# Reshaping a minibinder for the chaperone modulator CbpM

Target, CbpM from Alcaligenaceae: MKSMTVYSAVSVDDHAPVSVHELARLCDQQLEWVITLVHEGVLNLDLQGEPDKWVFESHYVGRARQVSRLQRDFDVNLEAAALMTDLMEEIRALRAQLGR

Starting binder, 94 residues: DEEEDEREIRELIRRLRRARDFDEFIRVLRELYRVLRRLLRRRPPSGSRRSRIIRRVIRVLEFILELLALGRRLTERQQQRLIAFLDSQFAEDR

A model of the two together, with the target as the first chain:
């Protein structure tokens, strides 16, 4: 059985910002979880004003999704998941620098 | 003795919180890791709540130890998050 080859689009950085509601949906989390994420400094963002006015650039979306996955996969709280996300990013960067 | 193990763990967490410099912080952290690994090896029921907590903490510590082995330090925020996490896992009877 031959399937039609589907060309994947070249992956480009998506800088389309998302709302707090869209971020919660993308992370499979409640709105309150996103608000906590910001207030606890997990994203290293200092956002002002009403949550309904917040916008999140794509790299913060990726970071939030990783935090959510780690909470689920490792059964850890937000503090641990945020820490693990930071460490994983740093380890990956260092390994790339060292050719590993 | 489970109660003595708990006391040992809490003392190490207290020492992490009071560490005067990063070298002391890391020394205490490595000791905590060694203690938790020892306790996990000696516990018969692998599915117990206590074993799950210990394994969870060990996984977090392993990321930290790898970062340190690569020559990086924890930021103050990262240290605070670690201590908060440890307190949540081993806090006095709730």

The site centres on a hydrophobic stripe of target residues, Ala80, Leu83, Met84, Leu87, Met88, Ile91 and Leu94, bordered by charged Asp75, Glu79, Glu90 and Arg95. The binder meets it with helix 3 (interface positions 56–70), a loop, and helix 4 (77–88).

All structures and binding outcomes here are computed, not measured. Each mutant is compared with the reference, the best design so far, and its mutations carry forward only if it becomes the new reference.

## 1. R59W, R81I, A84K

Binder Arg59 touches target Phe74, Arg81 bonds to target Glu79 and the Glu40 backbone, and Ala84 grazes Glu79. Do these mutations impair binding?

Prediction: No, binding is left intact. Trp59 reaches target Met84 and Met88, perhaps offsetting the polar bonds that Ile81 loses.

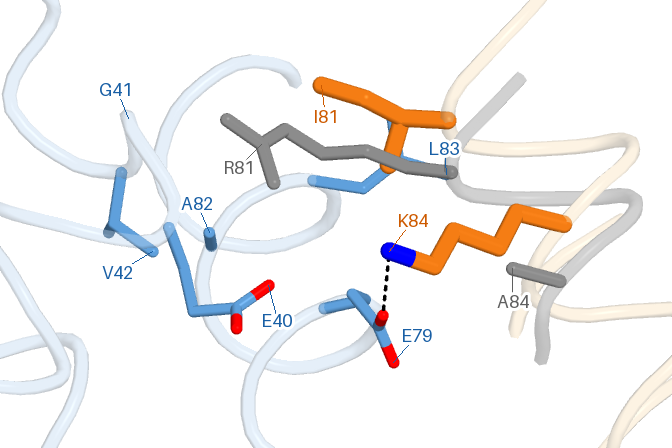
R81I and A84K near target Glu40 and Glu79, with old side chains gray, new ones orange and target residues blue. Dashes in these pictures mark polar contacts in a single prediction; the text goes by what most predictions agree on, which may be fewer bonds.

## 2. E2N, E62D, R72I

Of these binder residues, only the loop's Arg72 steadily touches the target, at Leu94. How does this mutant look for binding?

Prediction: Promising; binding improves, making this the reference. Ile72 rests on target Ile91, plausibly suiting that nonpolar surface better than a charged side chain.

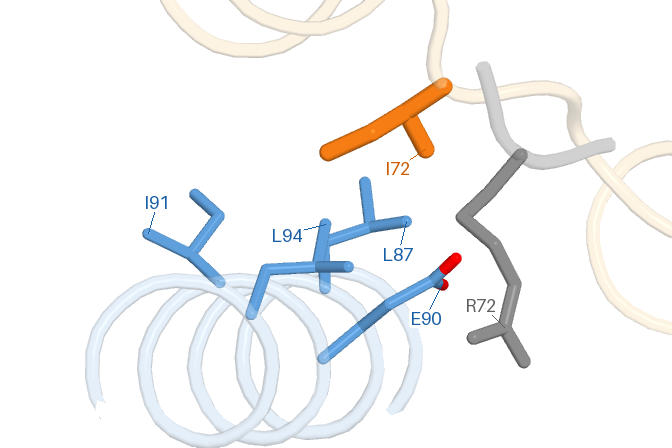
R72I near target Ile91 and Leu94.

## 3. R56I, F63Y

Binder Arg56 pairs with target Asp75, while Phe63 covers target Met84, Leu87 and Met88. Would this mutant bind more strongly or more weakly?

Prediction: Far more weakly, it seems, with no reliable pose. Losing a salt bridge or burying a hydroxyl could be responsible.

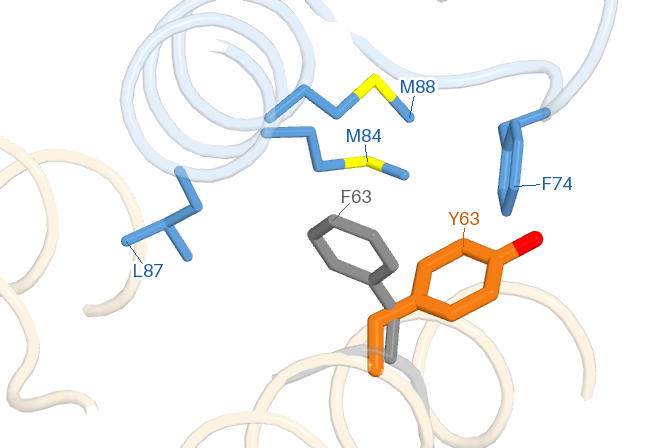
F63Y, overlaid on the reference pose, near target Met84, Leu87 and Met88.

## 4. F63N, I64F, R81N

Binder Phe63 and Ile64 sit on the stripe, and Arg81 bonds to target Glu40 and Glu79. Does this mutant retain less affinity than the reference?

Prediction: Yes, far less, and its placement is uncertain. Polar Asn63 probably suits the target's methionines poorly.

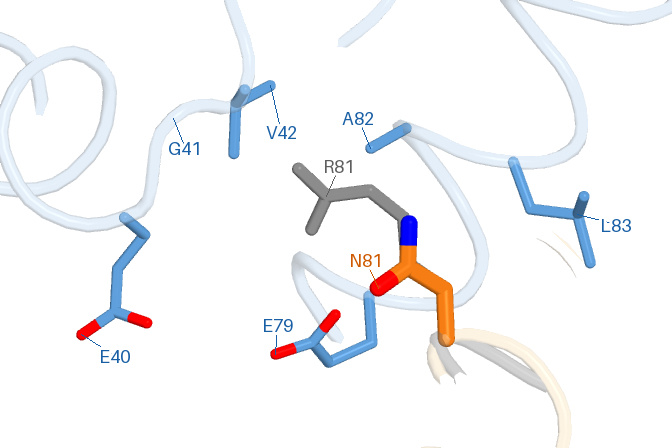
R81N, overlaid on the reference pose, near target Glu40 and Glu79.

## 5. R59K, L74I

Binder Arg59 hydrogen-bonds to the target's Phe74 backbone, and the loop's Leu74 touches target Leu87. What happens to binding?

Prediction: It decreases sharply. Both swaps are chemically conservative, and no dependable pose emerges to explain the drop.

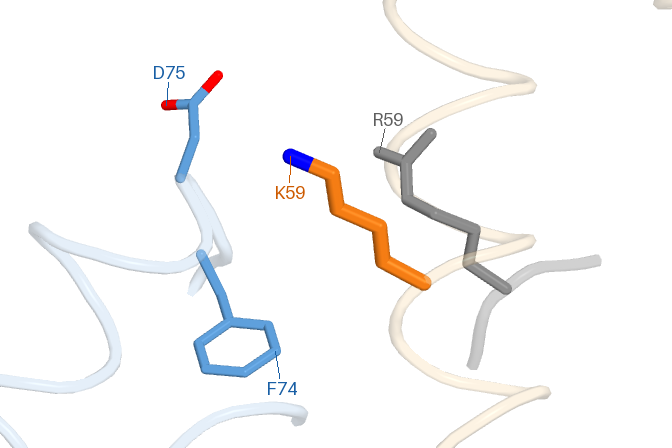
R59K beside target Phe74 and Asp75.

## 6. R59T, I83Y

Binder Arg59 leans on target Phe74, while binder Ile83 has no lasting target contact. Do these mutations impair binding?

Prediction: No, they improve it, giving a new reference. Thr59 still touches Phe74 without the hydrogen bond, and binder Arg77 gains one to target Asn44. The cause of the improvement is unclear.

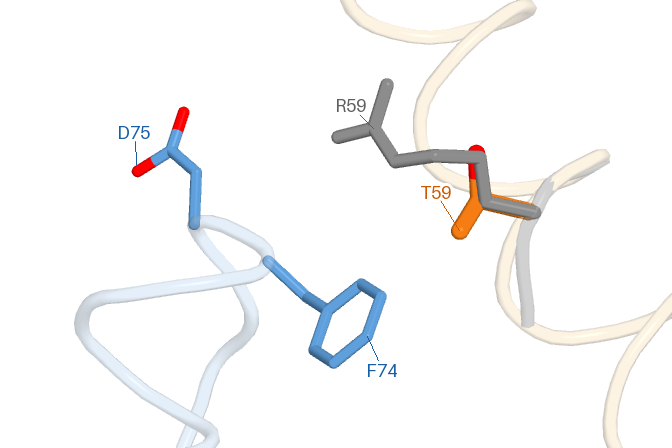
R59T beside target Phe74 and Asp75.

## 7. I64V, L67A, Q89E

Binder Ile64 touches target Leu83, Leu67 touches target Leu87 and Ile91, and Gln89 has no steady partner. How does this mutant look?

Prediction: Very promising; binding improves greatly, and this becomes the reference. Val64 meets target Leu87, Ala67 keeps leucine's partners, and binder Glu66 gains a salt bridge to target Arg95. Smaller side chains may let helix 3 seat better.

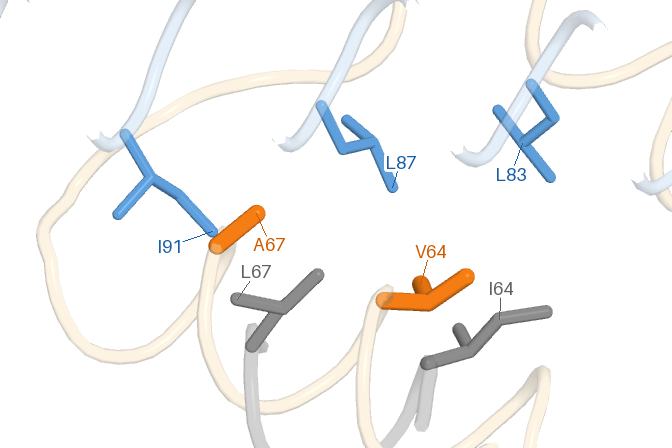
L67A and I64V near target Leu83, Leu87 and Ile91.

## 8. V64S, E66M, A67F

Binder Val64 and Ala67 share target Leu87, and Glu66 pairs with target Arg95. Is this a stronger or a weaker candidate?

Prediction: Weaker, it seems. Phe67 reaches target Glu90, but Ser64 only skims the stripe and Met66 loses the salt bridge, which may outweigh that gain.

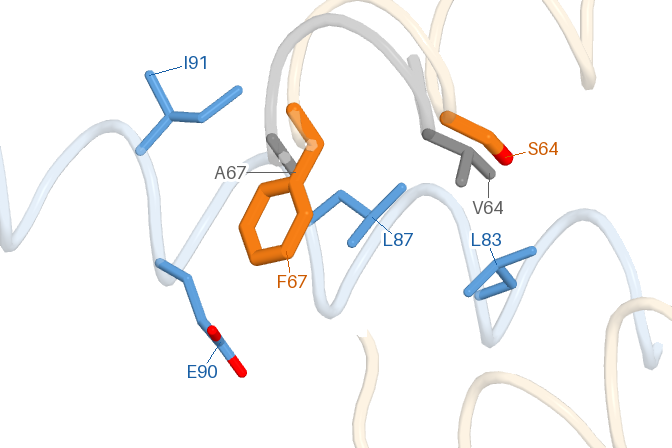
A67F and V64S near target Leu87, Glu90 and Ile91.

## 9. I72F, R77Q, R81G

Binder Ile72 touches target Glu90, Ile91 and Leu94, Arg77 brushes target Gly41, and Arg81 bonds to target Glu40, Gly41 and Glu79. Does this mutant retain less affinity?

Prediction: Yes, much less. Gly81 forfeits those bonds and Phe72 leaves target Ile91 and Leu94; both losses may contribute.

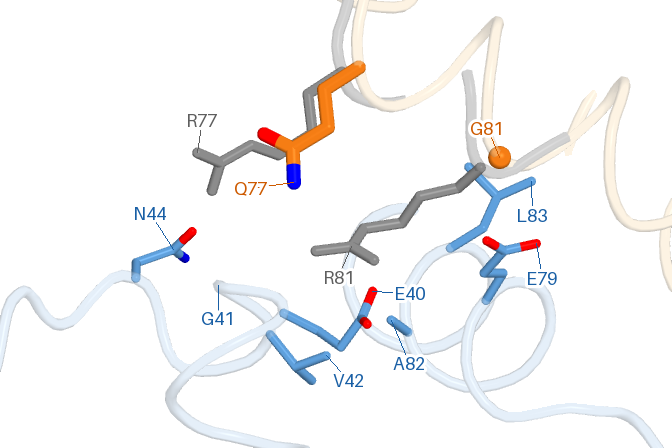
R81G and R77Q near target Glu40, Gly41 and Glu79.

## 10. R56Q, F85L, S88D

Binder Arg56 pairs with target Asp75, Phe85 covers target Ala80, and Ser88 hydrogen-bonds to target Asn77. What happens to binding?

Prediction: It falls steeply. Gln56 keeps a backbone hydrogen bond but no salt bridge, Leu85 hardly reaches Ala80, and Asp88 disengages. These losses probably add up.

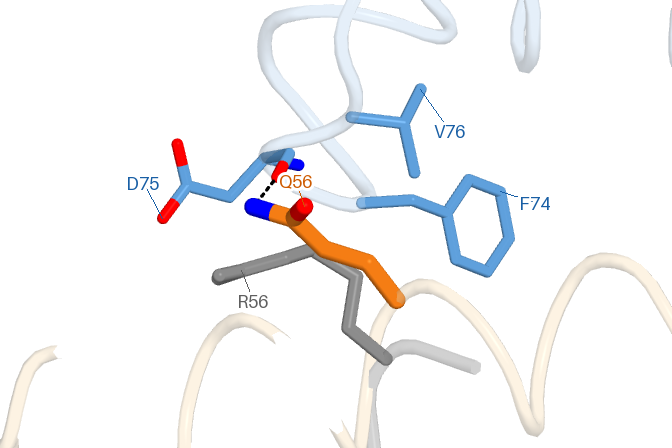
R56Q near target Asp75 and Val76.

## 11. F63Y, R81H, F85R

Binder Phe63 touches target Met84 and Met88, Arg81 pairs with target Glu79, and Phe85 covers target Ala80. Do these mutations impair binding?

Prediction: Yes, severely, leaving no trustworthy pose. Putting polar groups on both phenylalanines' hydrophobic patches is a plausible cause.

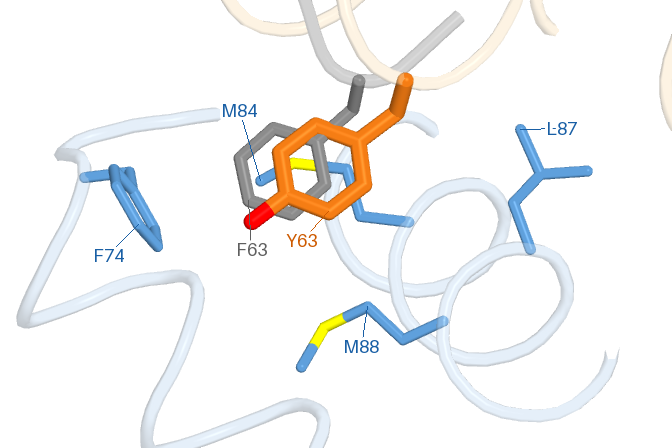
F63Y near target Met84 and Met88.

## 12. A67R, L74I, R81Y

Binder Ala67 and Leu74 contact target Leu87, while Arg81 bonds to target Glu40, Gly41 and Glu79. How does binding look?

Prediction: Poor; it deteriorates greatly. Arg67 bonds to the Leu87 backbone, but Ile74 scarcely reaches that residue and Tyr81 loses the polar bonds. L74I, shared with mutant 5, is a suspect but is never tested alone.

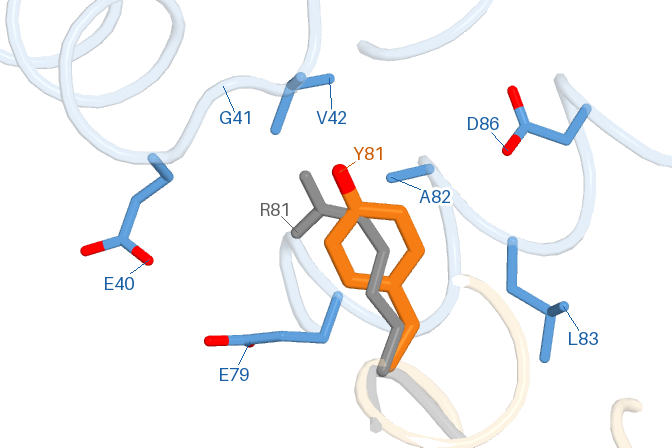
R81Y near target Glu79, Ala82 and Leu83.

## 13. I26V, F63V, A91I

Binder Phe63 lies against target Met84 and Met88; binder Ile26 and Ala91 lack steady target contacts. Would this mutant be stronger or weaker?

Prediction: Neither; it seems equivalent. Val63 touches target Met84 and Leu87, suggesting that this position can manage without an aromatic ring.

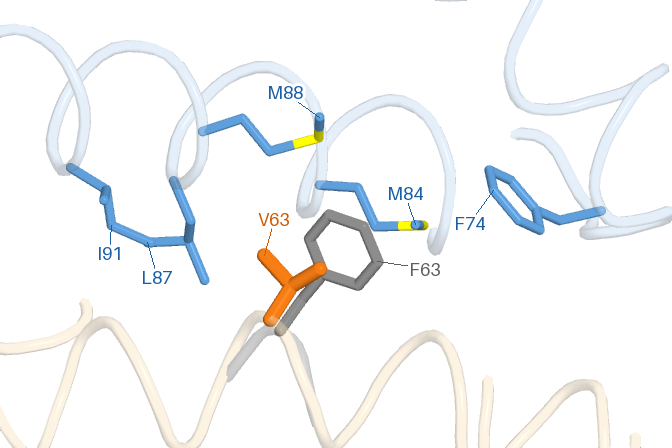
F63V near target Met84, Leu87 and Met88.

## 14. L82Y, F85H, S88T

Binder Leu82, Phe85 and Ser88 meet target Leu83, Ala80 and Asn77, respectively. Does this mutant retain less affinity?

Prediction: Yes, far less, with no convincing pose. The more polar Tyr82 and His85 may fit the stripe poorly.

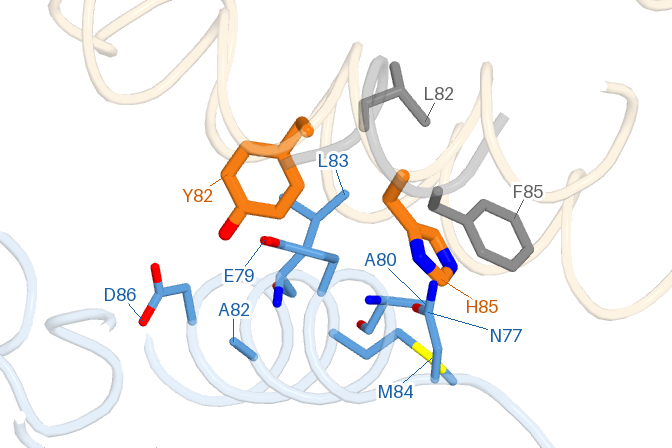
F85H and L82Y, overlaid on the reference pose, near target Ala80 and Leu83.

## 15. Q78Y, R81E, A84G

Binder Gln78 hydrogen-bonds to target Asp86 and Glu90, while Arg81 and Ala84 contact target Glu79. What happens to binding?

Prediction: It drops sharply. Tyr78 keeps the Glu90 bond, but Glu81 loses the salt bridge and sits near target Asp86, so charge repulsion likely contributes.

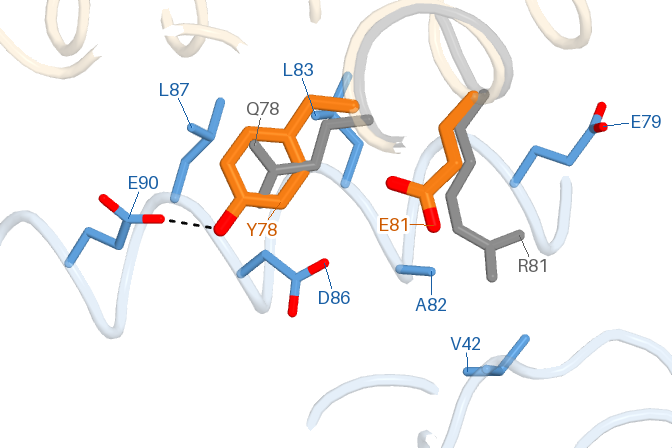
R81E and Q78Y near target Glu79, Asp86 and Glu90.

## 16. A67W, F85S

Binder Ala67 touches target Leu87 and Ile91, and Phe85 covers target Ala80. Does this pair impair binding?

Prediction: Yes, greatly. Ser85 bonds to target Asn77 and Trp67 reaches target Glu90, yet binder Val64 and Glu66 lose contacts. Tryptophan's bulk may unseat helix 3.

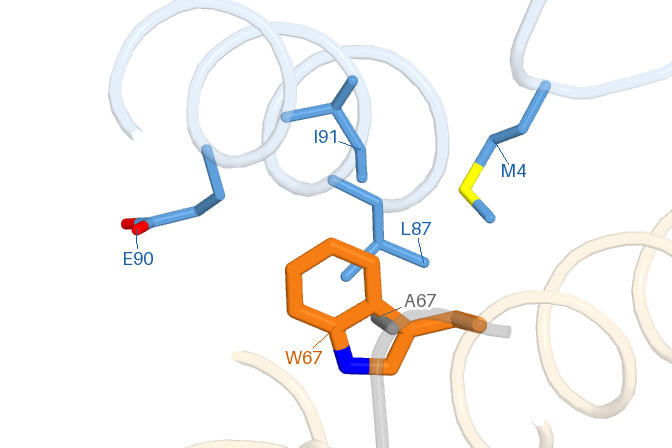
A67W near target Leu87, Glu90 and Ile91.

## 17. V64T, I72L, F85D

Binder Val64, Ile72 and Phe85 meet the stripe around target Leu87, Ile91 and Ala80, respectively. How does this mutant look?

Prediction: Very poor; binding deteriorates steeply and the pose is unresolved. Asp85 may be repelled by nearby target Glu79.

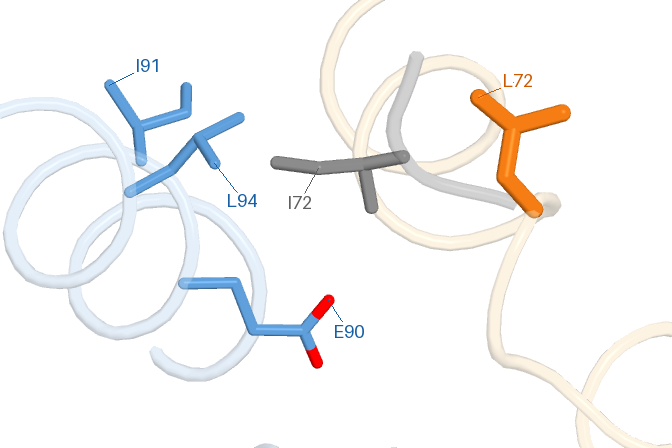
I72L, overlaid on the reference pose, near target Glu90, Ile91 and Leu94.

## 18. E66Y, L70Q, R77Y

Binder Glu66 pairs with target Arg95, Leu70 touches target Ile91, and Arg77 grazes target Gly41. Is this a stronger or a weaker candidate?

Prediction: Neither, it seems. Gln70 leaves Ile91, but new hydrogen bonds may compensate: Tyr66 to target Arg95, and Tyr77 to the target's Glu40 backbone.

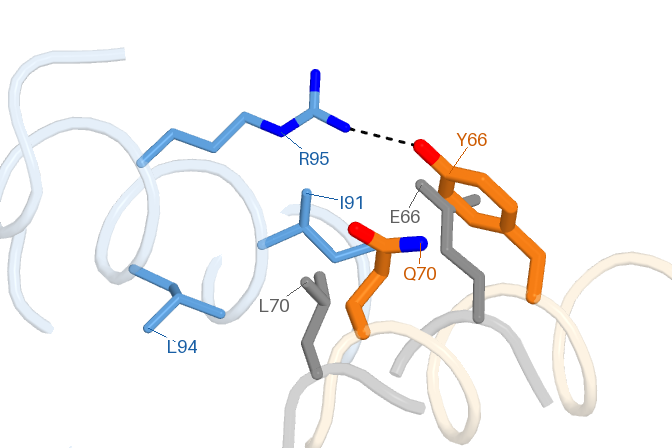
E66Y and L70Q near target Ile91, Leu94 and Arg95.

## 19. F63M, V64D, I72L

Binder Phe63, Val64 and Ile72 line the stripe from target Met84 to Leu94. Does this mutant retain less affinity?

Prediction: Yes, much less, and it cannot be placed reliably. A likely culprit is Asp64's charge against target Leu87.

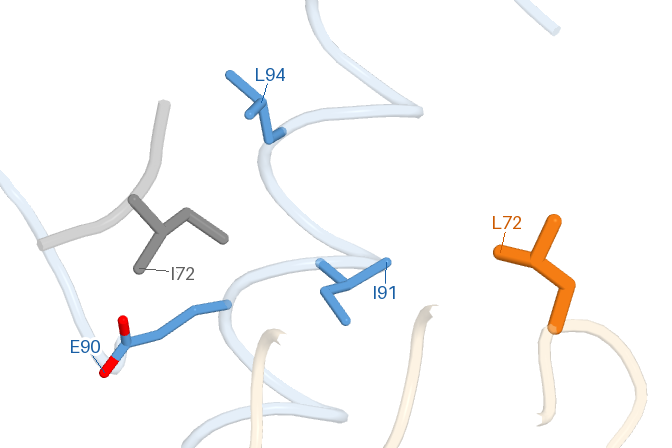
I72L, overlaid on the reference pose, beside target Ile91 and Leu94.

## What CbpM wants from a binder

The best design is mutant 7, predicted to bind far better than the start. It carries E2N, R59T, E62D, I64V, L67A, R72I, I83Y and Q89E.

Final binder: DNEEDEREIRELIRRLRRARDFDEFIRVLRELYRVLRRLLRRRPPSGSRRSRIIRRVITVLDFVLEALALGIRLTERQQQRLYAFLDSEFAEDR

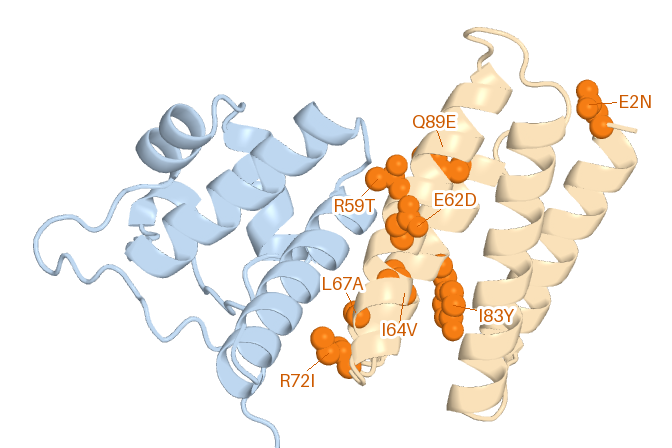
The final complex, with the target pale blue, the binder pale orange and side chains changed from the start as orange spheres.

Because mutations come in groups, preferences at single positions are inferences. Along the stripe, the predictions favor nonpolar binder residues of the appropriate size: phenylalanine or valine at 63, compact Val64 and Ala67, Ile72 and Leu74 in the loop, and Leu82 and Phe85 on helix 4.

At the rim, they favor polar partners: Arg56 for target Asp75, Gln78 for target Asp86 and Glu90, Ser88 for target Asn77, and Arg81 for target Glu79, although one mutant tolerates Ile81. Binder positions 59, 66, 70 and 77 allow some variation.

The predictions argue against bulk at binder position 67, polar residues at 63, 64 or 85, and negative charge at 81. Even leucine–isoleucine swaps in the loop deserve caution, since every mutant carrying one is predicted to bind far worse.